Fitting a minibinder to a mixed surface on a bacterial HD domain protein

The chemical problem at this site is that greasy and charged groups lie side by side. The target, a bacterial HD domain-containing protein, presents helices whose hydrophobic side chains sit among glutamates and lysines, next to a lysine-rich loop. A binder has to cover the former without stranding the latter away from water.

The target sequence is: MMDRIIEEVKEILKEEMLFESTGHDYWHVLRVYNNALLLIKEESQTHQVNEDVIRLAALLHDIGDYKITGSETEEIEKPIAILNQLRVDKKIIEQVVQIIGEISFRKQKNKLSSIESQIVQDADRLDAIGAIGIARAFAYGGAKNREIWNPNDPPKKNMSKEEYINNKGNTINHFYEKLLLLKDQMNTKTAKKIAVRRHQFMEMFLQQFYAEWNGDR

The starting binder, 94 residues long, is: SEEEELEILLRILGDDEENRRFLRYLFLMLRLFDDEENFKKFLRRRIFMYFNDDDDDDFDEDDFDDIELSPAQEFVVQRLLDMFRRYQRRRRRQ

All structures and binding outcomes here are computed predictions, with nothing measured. Each mutant is made from the running best and compared with it.

We begin with leucine 28 to isoleucine, in the binder's second helix, and predicted engagement intensifies greatly. Both side chains lie against the target's Thr73, Ile76 and Glu77, while binder Leu32 loses touch with target Val97. These contacts do not explain so large a gain, though branching nearer the backbone may give a snugger fit. This becomes the running best.

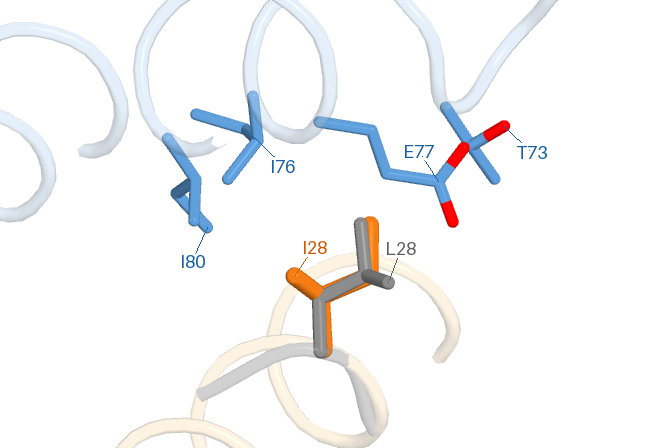
Leucine 28 to isoleucine beside target Thr73, Ile76, Glu77 and Ile80, with the old side chain gray, the new one orange and target residues blue. The close-ups each come from a single predicted structure, whose polar contacts are dashed; the text counts only contacts that most of the models share.

With isoleucine 28 to alanine and leucine 32 to isoleucine together, modelled association deteriorates sharply. Ala28 reaches only the target's Ile76. Ile32 trades target Ile93 for Ile80 and Val97, and loses the backbone hydrogen bond to target Lys90. Alanine plausibly leaves a gap, but either mutation could be responsible, and neither is kept.

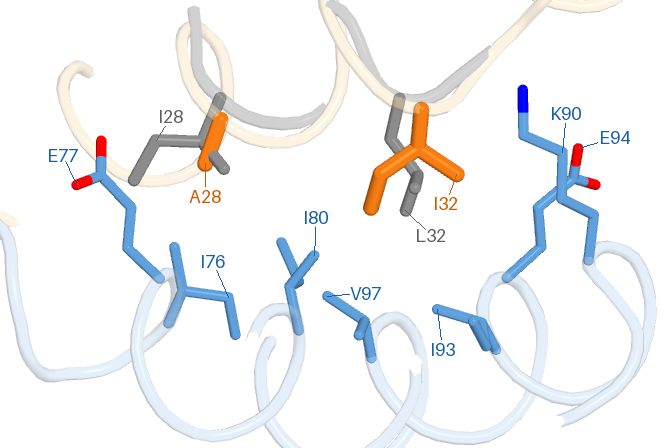
Isoleucine 28 to alanine and leucine 32 to isoleucine, with target Ile76, Glu77, Ile80, Lys90, Ile93, Glu94 and Val97.

Once phenylalanine 33 to methionine is in the sequence, predicted affinity is higher. This loop residue rests on the target's Glu94 before and after, and a flexible chain may settle against glutamate more easily than a rigid ring. Farther off, binder Glu17 gains contact with target Tyr66, and binder Asn19 hydrogen-bonds to target Lys107. Met33 is carried forward.

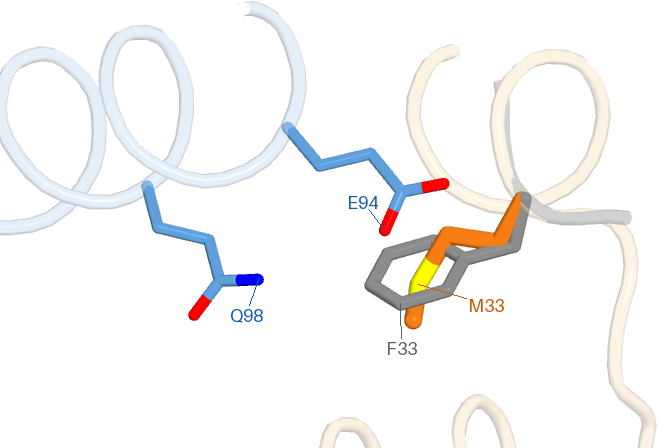
Phenylalanine 33 to methionine, near target Glu94 and Gln98.

The mutant combining leucine 23 to isoleucine with arginine 46 to methionine likely engages the target more strongly. Position 23 has no stable contact either way. In the third helix, Met46 still leans on target Glu102 but gives up arginine's hydrogen bonds to the backbone of Gly101 and Phe105. Among other shifts, binder Phe22 meets target Phe105 and binder Tyr25 bonds to the backbone of target Val97. Removing a partly buried charge might help, but the mutations cannot be separated. Both join the running best.

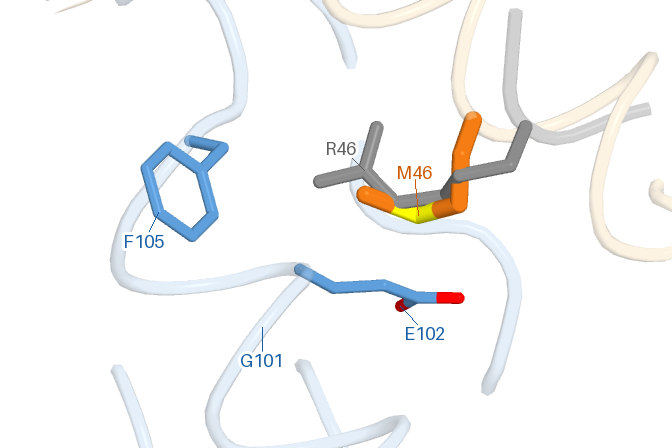
Arginine 46 to methionine, with target Gly101, Glu102 and Phe105.

With tyrosine 50 to arginine, also in the third helix, computed association improves. Arginine keeps the packing on the target's Phe105 and adds a hydrogen bond to its backbone, while binder Asp53 forms salt bridges with target Lys107 and Lys109. A long side chain ending in hydrogen-bond donors seems suited to this helix end, where backbone carbonyls tend to be free. Arg50 stays.

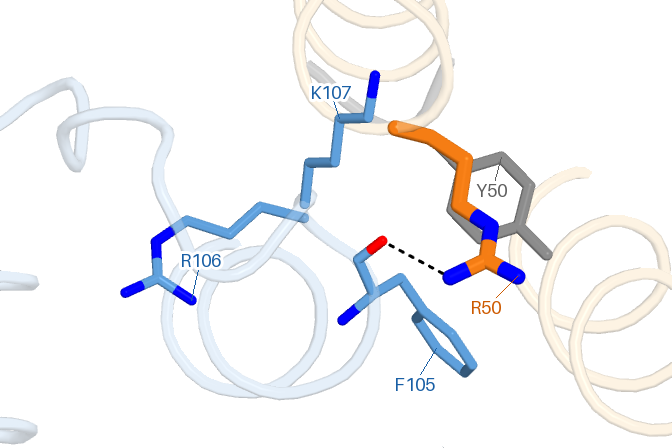
Tyrosine 50 to arginine, beside target Phe105, Arg106 and Lys107.

Methionine 29 to tryptophan, in the second helix, makes expected affinity much lower. The indole retains the target's Val97 and Gln98 and adds Glu94, but binder Leu32 and Met33 both lose Glu94, and binder Ile28 loses target Thr73. I read this as a bulky ring prying its neighbours off the surface. We keep Met29.

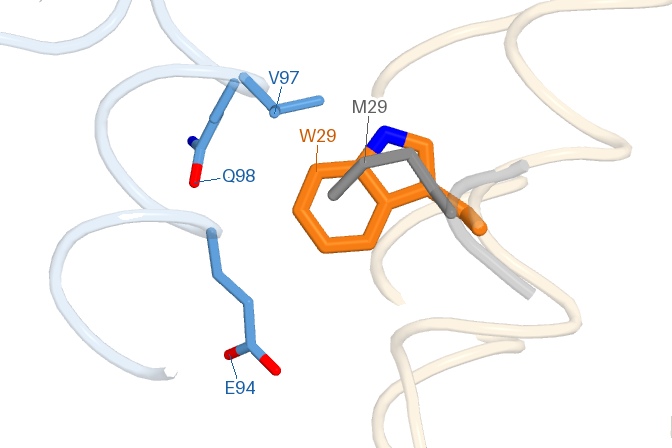
Methionine 29 to tryptophan, against target Glu94, Val97 and Gln98.

For asparagine 52 to alanine, in the loop after the third helix, predicted engagement remains steady. The backbone hydrogen bond to target Asn110 goes, and alanine only grazes target Lys107, which also loses its salt bridge with binder Asp53. These links appear individually inexpensive to lose. The running best is unchanged.

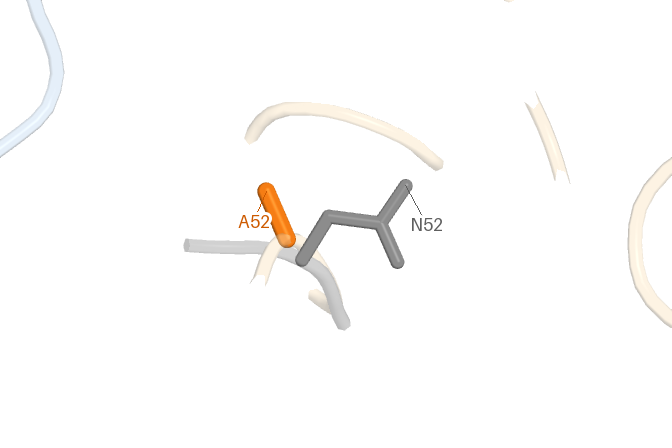
Asparagine 52 to alanine, with no target residue near enough to draw.

With tyrosine 25 to glutamate, modelled association deteriorates severely. The tyrosine ring, in the middle of the second helix, covers the target's Ile76, Gly101 and Phe105 and hydrogen-bonds to the Val97 backbone. The mutant has no reliable bound arrangement, so new contacts cannot be read. Presumably a carboxylate is a poor substitute on a nonpolar patch bordered by glutamates. Tyr25 remains.

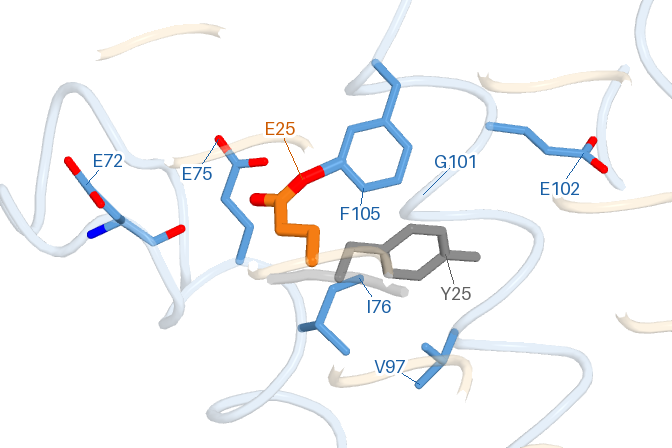
Tyrosine 25 to glutamate, among target Glu72, Glu75, Ile76, Val97, Gly101, Glu102 and Phe105.

Once arginine 31 to asparagine is introduced, predicted affinity is essentially unchanged. Arginine only brushes the target's Glu77 from the second helix, and asparagine makes no lasting contact. An opposite charge nearby seems to be worth little without a real pairing. The mutation is not adopted.

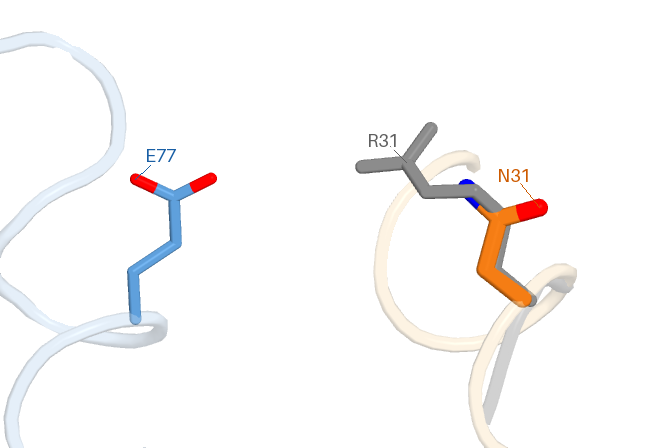
Arginine 31 to asparagine, near target Glu77.

The mutant with tyrosine 25 to phenylalanine and arginine 91 to tyrosine likely engages about as well as the running best. Phe25 preserves the packing on target Ile76, Gly101 and Phe105 without the hydrogen bond, suggesting that the ring matters more than the hydroxyl, unless the mutations offset each other. Tyr91 removes a positive charge near target Lys90, but binder Arg92 moves close instead. Neither is carried forward.

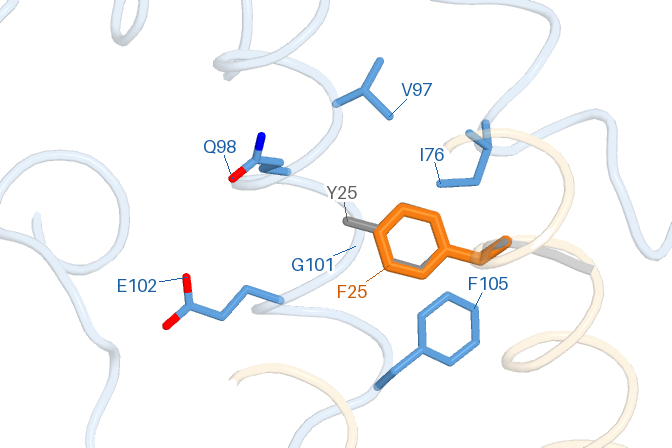
Tyrosine 25 to phenylalanine, with target Ile76, Val97, Gln98, Gly101, Glu102 and Phe105.

With glutamate 18 to leucine and glutamate 61 to lysine, computed association holds. Position 18, early in the second helix, exchanges a salt bridge with target Lys161 for packing on target Phe105. Lys61, in the fourth helix, touches target Ser113, where glutamate had no regular partner. The hydrogen bonds of binder Glu17 and Arg50 also disappear, so gains and losses may cancel. Both glutamates stay.

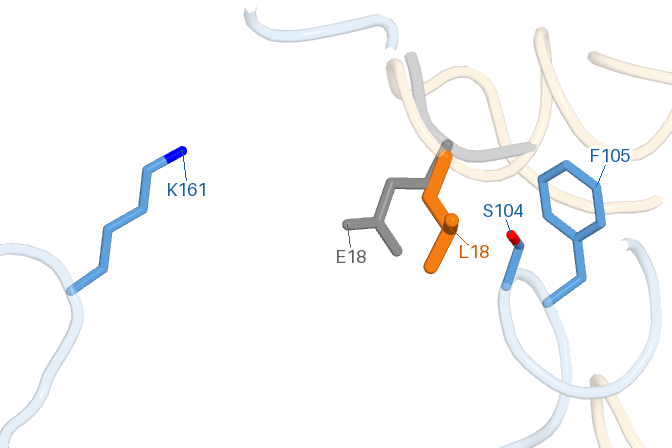
Glutamate 18 to leucine, with target Ser104, Phe105 and Lys161.

Glutamate 61 to arginine, on its own, leaves expected affinity about where it was. Neither side chain settles on the target, which probably explains the indifference to charge. The running best stands.

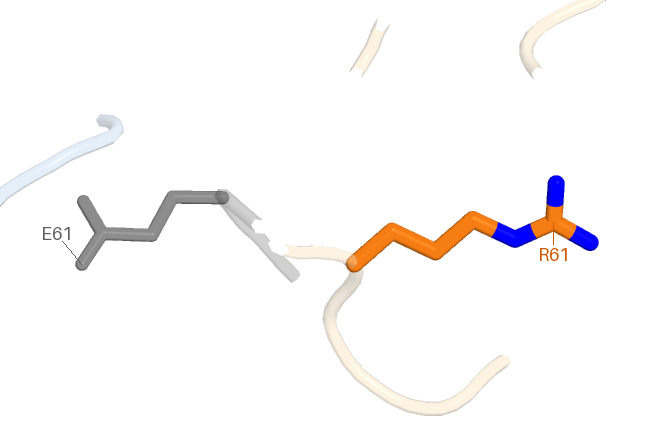
Glutamate 61 to arginine, with the old binder overlaid on the new pose and no target residue close enough to show.

For asparagine 38 to glutamine with phenylalanine 48 to tyrosine, both in the third helix, predicted engagement stays level. Position 38 loses a glancing contact with target Lys91, and either ring at 48 just skims target Asn110. These are conservative changes at the rim, and neither is retained.

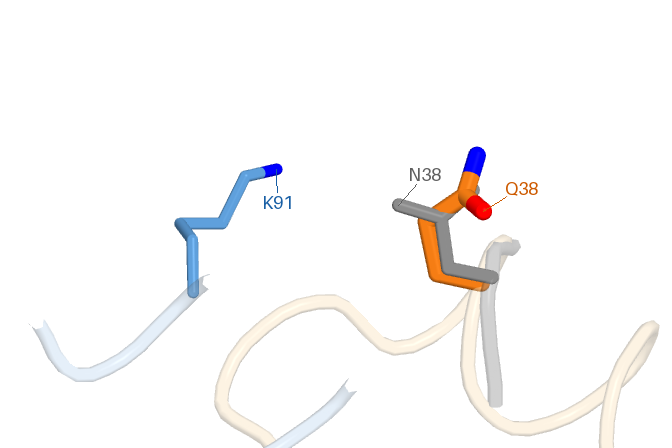
Asparagine 38 to glutamine, near target Lys91.

With glutamine 78 to arginine, modelled association holds. This fifth-helix position has no persistent contact before or after, so the added charge apparently finds no partner. We keep Gln78.

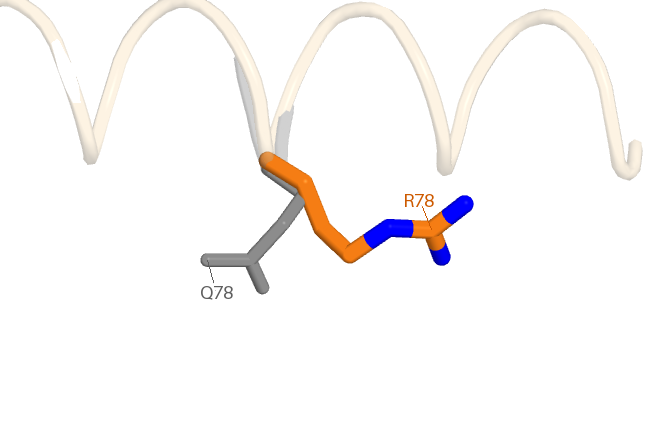
Glutamine 78 to arginine, with no target residue within drawing range.

Once aspartate 55 to proline is in place, predicted affinity is about the same. Proline restricts the backbone and removes a charge from the binder's acidic loop, but neither residue holds on to the target. The running best is unaltered.

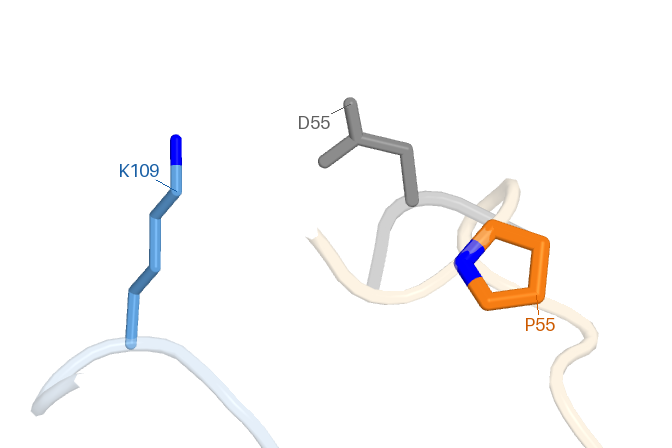
Aspartate 55 to proline, with target Lys109.

The mutant pairing arginine 50 to glutamate with phenylalanine 51 to leucine likely engages far more weakly. Glu50 still lies on target Phe105 but cannot donate a hydrogen bond to its backbone, and Leu51 loses a faint contact with target Lys107. Binder Glu18, Arg45 and Met49 also lose contacts, with target Lys161, Gln98 and Glu102 respectively. Since the bond from position 50 went earlier without net cost, I suspect the new negative charge, although Leu51 may contribute. Neither is kept.

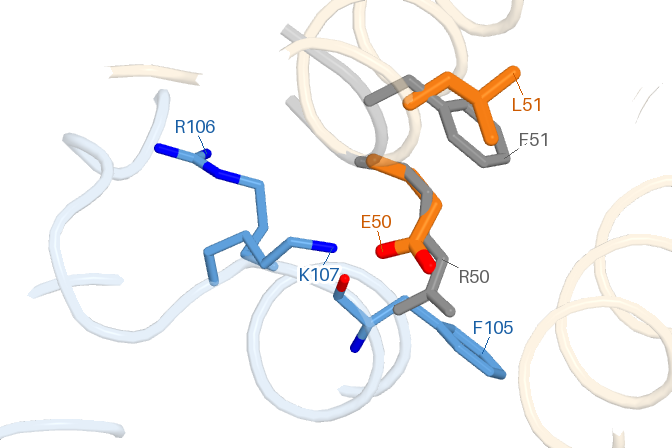
Arginine 50 to glutamate and phenylalanine 51 to leucine, beside target Phe105, Arg106 and Lys107.

The best design overall carries Ile23, Ile28, Met33, Met46 and Arg50. It is predicted to bind far better than the starting binder, with a confidently modelled interface.

Its sequence is: SEEEELEILLRILGDDEENRRFIRYLFIMLRLMDDEENFKKFLRRMIFMRFNDDDDDDFDEDDFDDIELSPAQEFVVQRLLDMFRRYQRRRRRQ

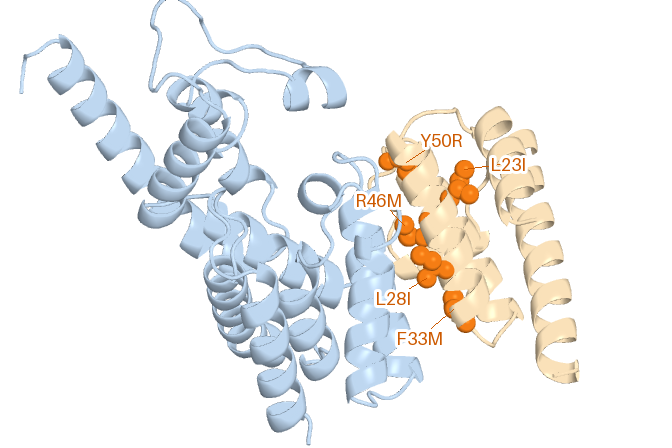
The whole final complex, with the target pale blue, the binder pale orange and side chains that differ from the start as orange spheres.

For this target, the predictions favor a well-fitted hydrophobic face on the binder's second helix: an aromatic ring at 25 over target Ile76, Gly101 and Phe105, isoleucine at 28 against target Thr73, Ile76 and Glu77, and methionine rather than tryptophan at 29 on target Val97 and Gln98. They also favor methionine at 33 on target Glu94 and arginine at 50 on target Phe105, while Met46 is supported only together with Ile23. Binder Arg20, Arg21 and Arg24 pair with target Glu72 and Glu75, and binder Asp34 and Asp53 with target lysines, though none of these binder residues was mutated.

The things to avoid are glutamate at 25, excess bulk at 29 and, less certainly because they came in pairs, alanine at 28 and glutamate at 50. Changes at the rim or away from the interface offer little predicted gain.